Reshaping a minibinder against a phosphomevalonate dehydratase small subunit-like protein

The binder covers a largely helical surface of its target, a phosphomevalonate dehydratase small subunit-like domain-containing protein. Aromatic and aliphatic side chains mix there with a few charged ones, and a short stretch of strand runs along one edge.

The target sequence is: MKMKGRIVNGGNASGQAVVLDVPFSFIGDFDPNSGKITIPNHSMFGQSIAGRILVCPTGKGGTIAPFIAYEAMKKGNAPAAILCREADPILCESALAIDIPMLDSFDEDLYGMIENGQSVSIENDDVSVNE

The starting binder, 94 residues long, is: SRKEIIEEALKNAVEGFKEIQEPDFPKVDPVEEIEDELDDIDDEGKELIEEIKNIVESKYGEPSSLGVPVLAIAAKALRNGLVDIVRKAIEELN

Folding the sequences together gives this model.
């Protein structure tokens, strides 16, 4: 299954999807020391995104988030890419700062195409979902 | 557009750097942290990177990892030929 998104930051990546149904921030929703989601009472609490494809509706949060993303990258705990329905400026900044692929505004329903744990491949603006 | 995304990200990185009041981040040379991203940047671009480094150091009196997002995004802008937005970012940092 394939879809196209708008390139926020270009590149290639592949990995298993971690799918969030709430906005994401590297500050407050994530622990850079473990790579794990820290959103309280969320089904993905404790799930590592390190080296995986983060899927979220949008980003959120304040200006510290890109510094936390950088710390995670240095520790090997950053996601391999970010796919979102509609990017926010801070998540865009984080992706650019750590230089991981990021796409938004897909031509298909992102959440209808990708489920948790599916293999996802990103090549520039092309996203492929494989089993 | 790619220019608009990078320009907005660089503006946000500058704003974030200016707003940060926390001294707890590692004291490292932020240019050394992004050295691999500088390989394709010409001498004029590297001078702009050094100018940003000097401004970052002047805020804390020493090198700080707090400059890394600004420098990483500035390096990406320079690799894409977007010199003017980097010069604007330097003006905003001053």
């Amino acid at each position: 299954m394939k879809m196209k998104g708008r390139i926020v930051n270009g590149g290639n990546a592949s990995g298993q999807a971690v799918v969030l149904d709430v906005p994401f921030s590297f500050i407050g929703d994530f622990d850079p020391n473990s790579g794990k989601i820290t959103i309280p009472n969320h089904s993905m609490f404790g799930q590592s995104i390190a080296g995986r494809i983060l899927v979220c509706p949008t980003g959120k949060g304040g200006t510290i988030a890109p510094f936390i993303a950088y710390e995670a990258m240095k520790k090997g705990n950053a996601p391999a890419a970010i796919l979102c329905r509609e990017a926010d400026p801070i998540l865009c900044e984080s992706a650019l700062a750590i230089d991981i692929p990021m796409l938004d505004s897909f031509d298909e329903d992102l959440y209808g195409m990708i489920e948790n744990g599916q293999s996802v491949s990103i090549e520039n603006d092309d996203v492929s979902v494989n089993e | 557009s790619r220019k608009e995304i990078i320009e907005e990200a660089l503006k946000n990185a500058v704003e974030g750097f200016k707003e940060i009041q926390e001294p707890d981040f590692p004291k490292v040379d932020p240019v050394e942290e992004i050295e691999d991203e500088l390989d394709d940047i010409d001498d004029e671009g590297k001078e702009l990177i050094e100018e940003i480094k000097n401004i970052v150091e002047s805020k804390y009196g020493e090198p700080s990892s707090l400059g890394v997002p600004v420098l990483a995004i500035a390096a990406k802008a320079l690799r894409n030929g977007l010199v003017d937005i980097v010069r604007k970012a330097i003006e905003e940092l001053n």

All structures and effects described here are computational predictions, judged at the interface, and none is measured. Each variant is compared with the parent, the best design up to that point.

At the outset, the binder's first helix crosses the target's Val8, Pro89 and Glu93, and the following loop reaches Ile64 and Phe67. Its second helix meets the target's Tyr70 and Lys74, while its fourth runs from Pro66 and Phe67 across Leu96 and Ala97 to Asp99.

The first variant, A13T/G67D, is predicted to be harmful. In the first helix, the binder's Ala13 lies against the target's Glu93 and hydrogen-bonds to it through the backbone. Threonine touches the target's Phe67 instead, while the binder's Asn12 takes over Glu93 and its Phe17 also reaches Phe67. The bulkier side chain may shift the helix, but the aspartate in the fourth helix, though it makes no lasting contact, could also be responsible.

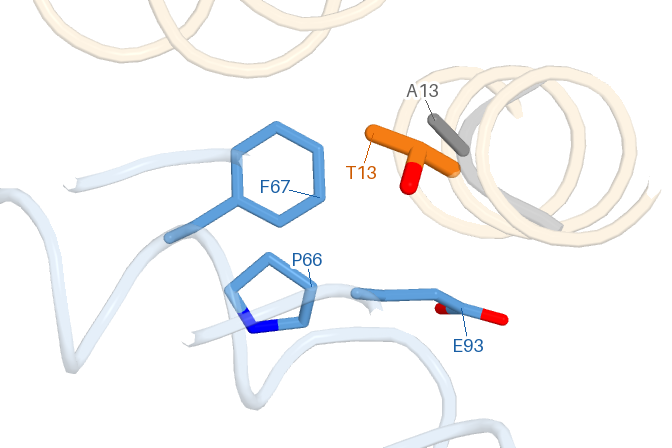
A13T near the target's Pro66, Phe67 and Glu93, with the old side chain gray, the new one orange and target residues blue. Here and below, any dashes link polar atoms that lie close in one sampled model; some don't hold up in repeat predictions, and the text doesn't count them.

K3R is predicted to be helpful and becomes the parent. Neither lysine nor arginine at this first-helix position keeps hold of the target, so the contacts do not explain the gain.

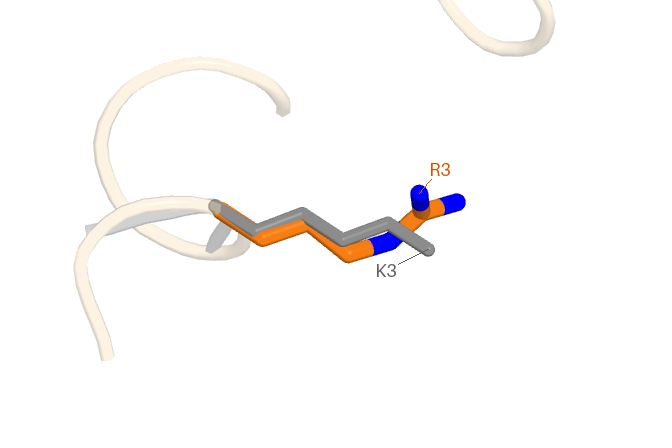
K3R, with no target residue near enough to draw.

R2Q/V68A is predicted to be harmless, changing little, and is not kept. Near the binder's N-terminus, glutamine hydrogen-bonds to the backbone of the target's Val8, where arginine had no regular partner. In the fourth helix, alanine still touches the target's Tyr70 as valine did, but the binder's Glu33 stops packing on that ring and its Pro69 leaves the target's Pro66. Gain and loss may cancel.

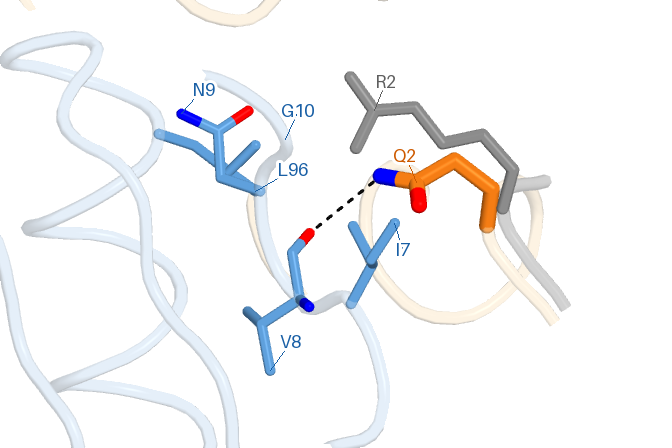
R2Q beside the target's Ile7, Val8, Asn9, Gly10 and Leu96.

G16Y is predicted to be very harmful. The binder's Gly16, in the first helix, only grazes the target's Thr63, and with tyrosine the complex cannot be placed reliably. There is probably no room for a ring here.

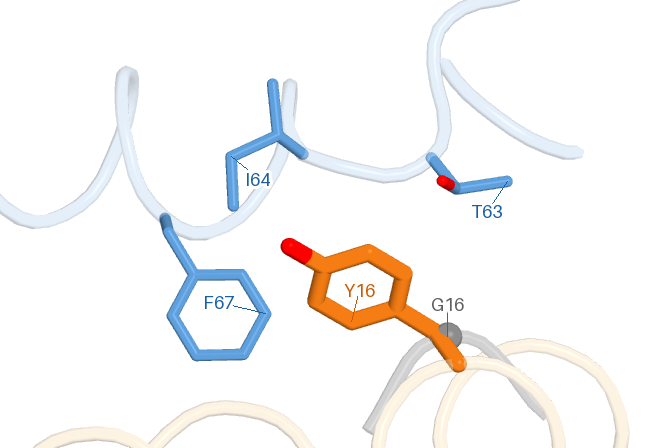
G16Y with the target's Thr63, Ile64 and Phe67.

For F25N/K76R, the predicted effect is harmful. In the parent, the loop's Phe25 rests on the target's Ile64 and Phe67, a hydrophobic contact that asparagine gives up. In the fourth helix, arginine keeps lysine's hydrogen bond to the target's Asn9 and salt bridge to Asp99, but trades packing on Leu96 for a bond to its backbone and packing on Asp99. Either swap could carry the cost.

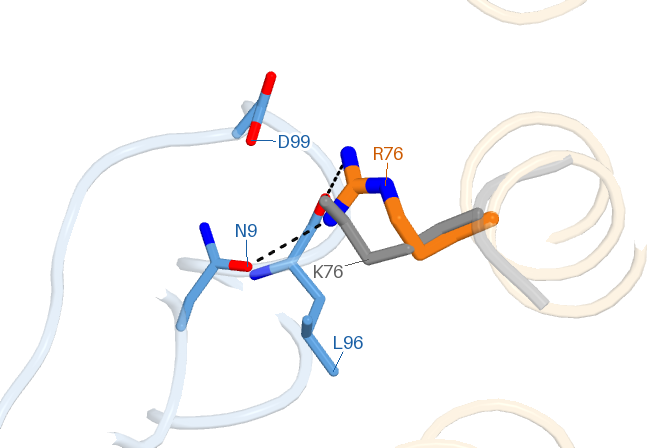
K76R among the target's Asn9, Leu96 and Asp99.

N12V/V68R is predicted to be very harmful. Valine in the first helix still meets the target's Ile90, and arginine in the fourth still meets Tyr70, so the contacts reveal little. A long, charged side chain may suit the space beside that ring poorly, but the swaps cannot be separated.

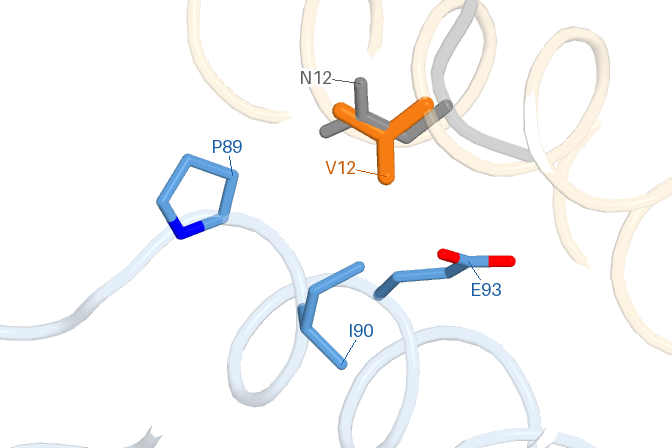
N12V near the target's Pro89, Ile90 and Glu93.

The pair I6Q/V68T is predicted to be very harmful too. The binder's Ile6, in the first helix, just brushes the target's Leu96, and its Val68 lies on Tyr70. The variant has no dependable pose, perhaps because both swaps put polar groups into hydrophobic surroundings.

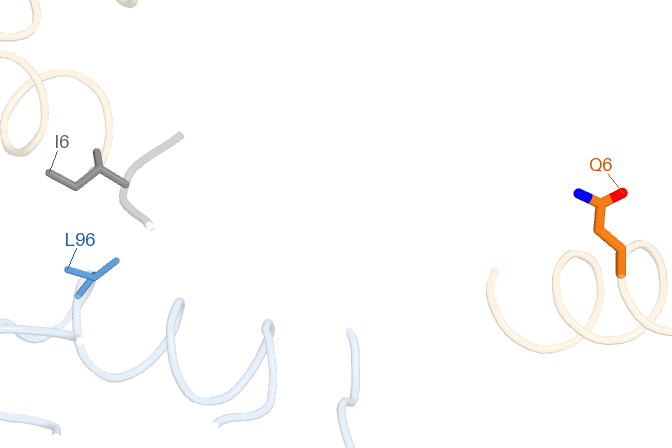
I6Q, overlaid on the parent's pose, beside the target's Leu96.

I6W/E33D is predicted to be very harmful, although its contacts look attractive. Tryptophan packs against the target's Leu96 and hydrogen-bonds to the Val8 backbone. In the second helix, aspartate preserves glutamate's interactions with the target's Tyr70 and Lys74. The bulky ring or the shortened acid might strain the fit, but the contacts do not show why it suffers.

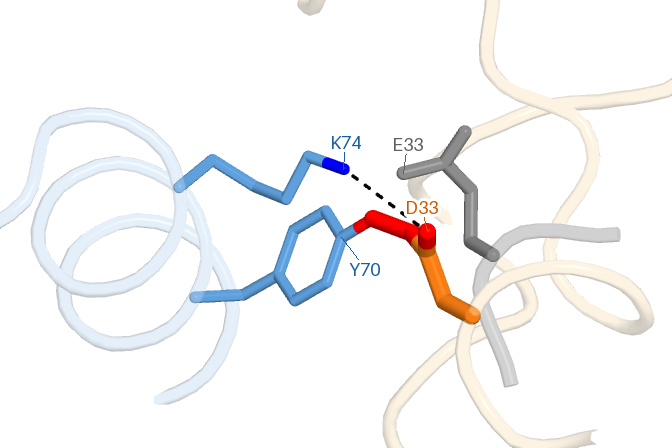
E33D facing the target's Tyr70 and Lys74.

On its own, K76R is predicted to be harmful. Arginine retains the links to the target's Asn9 and Asp99 but again loses the packing on Leu96, suggesting that lysine's aliphatic stem matters along with its charge. The earlier F25N/K76R result therefore need not reflect the missing phenylalanine.

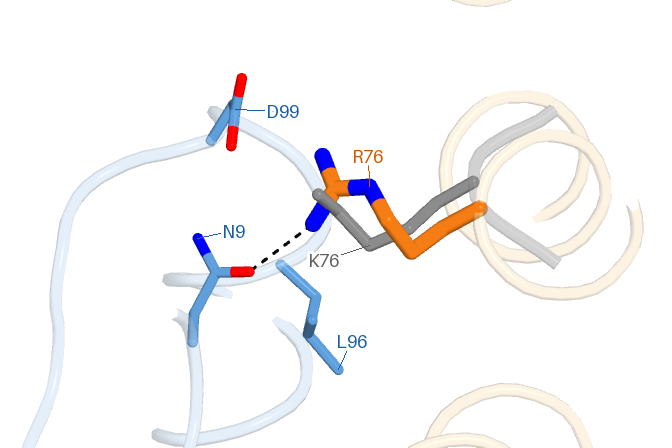
K76R with the target's Asn9, Leu96 and Asp99.

With E33Q/I73T, the prediction is very harmful, and no convincing pose emerges. Glutamine removes the charge that pairs with the target's Lys74. Threonine shrinks the binder's Ile73, which sits in the fourth helix against the target's Glu93, Leu96 and Ala97, and adds a hydroxyl there. This variant alone cannot apportion the damage.

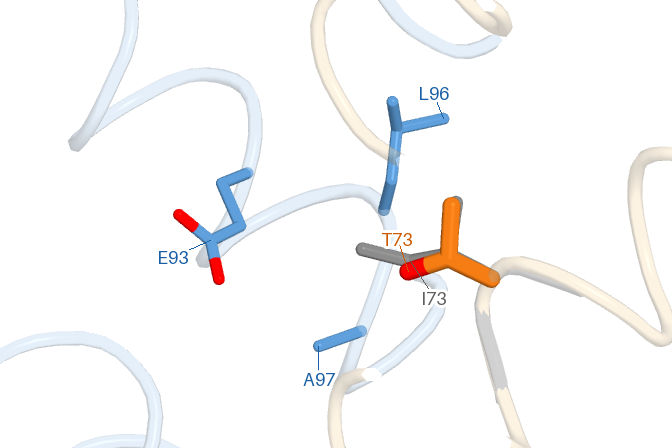
I73T, overlaid on the parent's pose, with the target's Glu93, Leu96 and Ala97.

I5S/V68R is predicted to be very harmful. Serine removes most of the first-helix side chain that covers the target's Val8, and arginine again brings bulk and charge to Tyr70. The binder's position becomes uncertain, and both swaps may contribute.

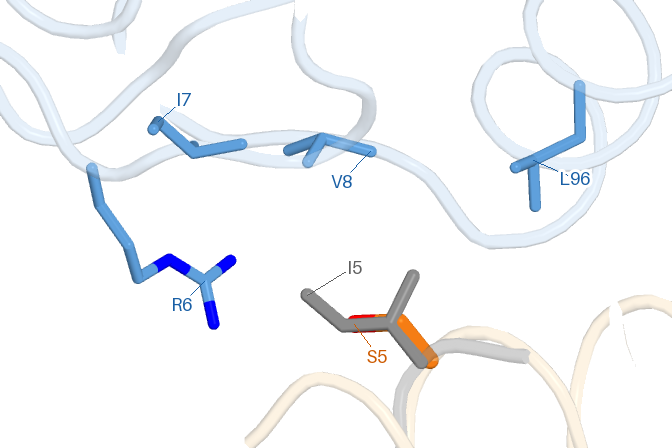
I5S near the target's Arg6, Ile7, Val8 and Leu96.

The single swap I73K is predicted to be very harmful. Lysine might seem a natural partner for the target's Glu93, yet the complex no longer settles into a reliable arrangement. The isoleucine it replaces also covers the target's Leu96 and Ala97, where burying a charge is probably costly.

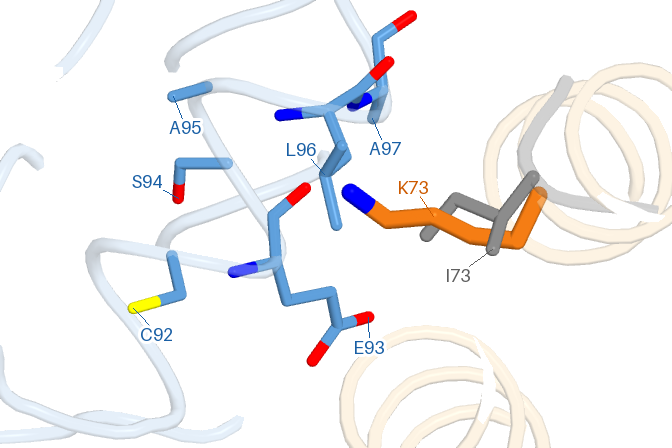
I73K, overlaid on the parent's pose, against the target's Cys92, Glu93, Ser94, Ala95, Leu96 and Ala97.

I5T is predicted to be harmful. Threonine still touches the target's Val8 and the binder's Ala9 now reaches Leu96, but its Glu33 loses the hydrogen bond to the target's Tyr70. The smaller, more polar side chain probably covers Val8 less well and lets the binder shift.

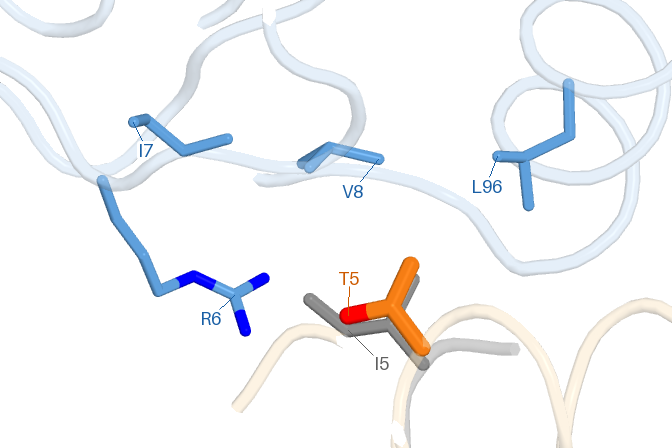
I5T beside the target's Arg6, Ile7, Val8 and Leu96.

R2Q/L66A is predicted to be helpful, and both swaps pass into the parent. Glutamine again finds the backbone of the target's Val8, a sensible partner for an amide at a strand edge. In the fourth helix, alanine only skims the target's Phe67, on which leucine had packed. The new bond may help, or the leucine may have crowded the site, but neither swap is tested alone.

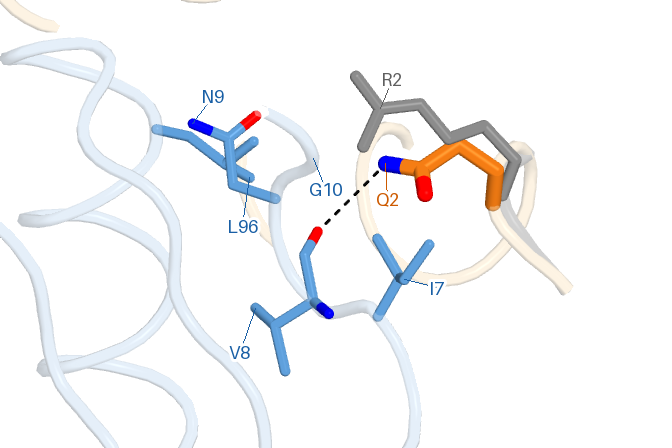
R2Q with the target's Ile7, Val8, Asn9, Gly10 and Leu96.

E8I/I73M is predicted to be very harmful. In the first helix, isoleucine hardly reaches the target's Pro89, which glutamate had leaned on, and the binder's Ala13 stops packing against the target's Glu93. Methionine keeps the same neighbours as the binder's Ile73. Its unbranched shape may fit less well, though E8I could equally account for the loss.

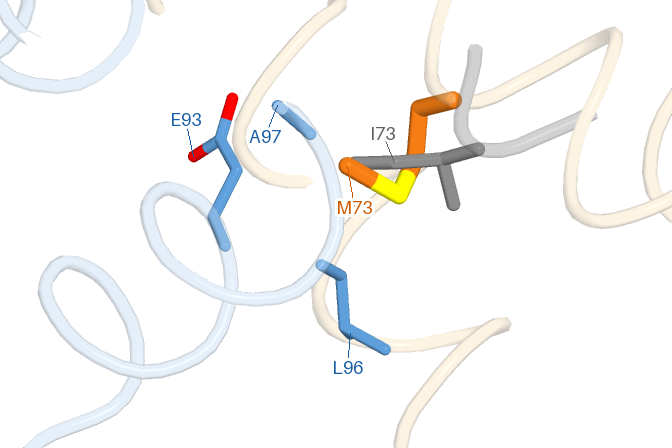
I73M against the target's Glu93, Leu96 and Ala97.

P23F/E33Q is predicted to be helpful and is carried forward. The loop's Pro23 makes no lasting contact, whereas phenylalanine lies on the target's Ile64 and Phe67. Glutamine gives up the salt bridge and the contacts with the target's Tyr70, instead making a backbone hydrogen bond with Lys74. The binder's Ile34, Glu37 and Ala72 take over Tyr70, while its first helix loosens around the target's Pro89 and Glu93. The added aromatic packing is a plausible source of the gain, though it is not isolated. E33Q is evidently tolerated here, which casts suspicion on I73T in the earlier pair.

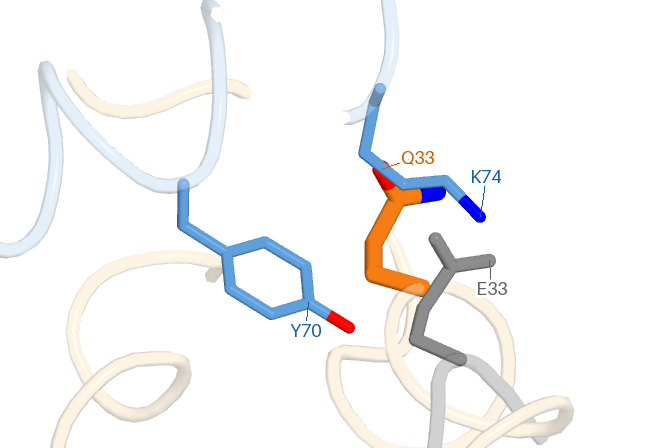
E33Q near the target's Tyr70 and Lys74.

This variant is the best overall, combining R2Q/K3R/P23F/E33Q/L66A. It is predicted to be far better than the start, with a confidently modelled interface.

Its sequence is: SQREIIEEALKNAVEGFKEIQEFDFPKVDPVEQIEDELDDIDDEGKELIEEIKNIVESKYGEPSSAGVPVLAIAAKALRNGLVDIVRKAIEELN

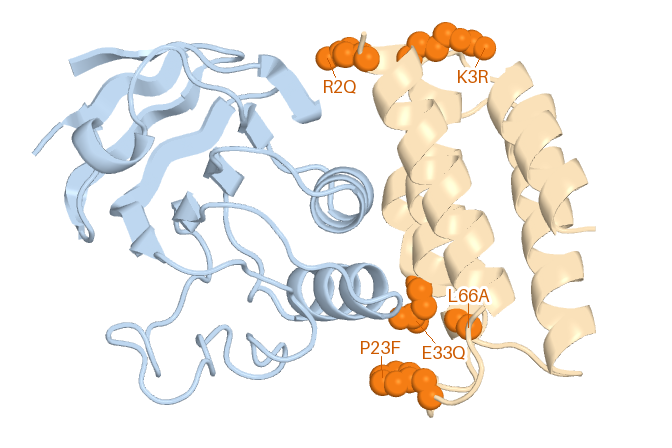
The final complex, with the target pale blue, the binder pale orange and side chains that differ from the start as orange spheres.

For this target, the predictions favor hydrophobic cover with polar links at the edges. The binder's Ile73 suits the patch around the target's Ala97, and its Ile5 suits Val8. The target's Ile64 and Phe67 accommodate the binder's Ile20, Phe23 and Phe25, with Pro69 alongside. The target's Tyr70 takes compact nonpolar neighbours at binder positions 34, 68 and 72, plus a hydrogen bond from Glu37. At the rim, lysine is preferred at binder position 76, spanning the target's Asn9, Leu96 and Asp99. The binder's Arg79 also pairs with Asp99, and its Asp36 with Lys74.

The predictions argue against a large ring at binder position 16, a charge at 73, a small polar residue at 5 and arginine at 76. Less certainly, since these swaps come only in pairs, they discourage replacing the binder's Ile6 or putting polar or charged side chains at 68. Extra contacts alone do not guarantee a better predicted interface.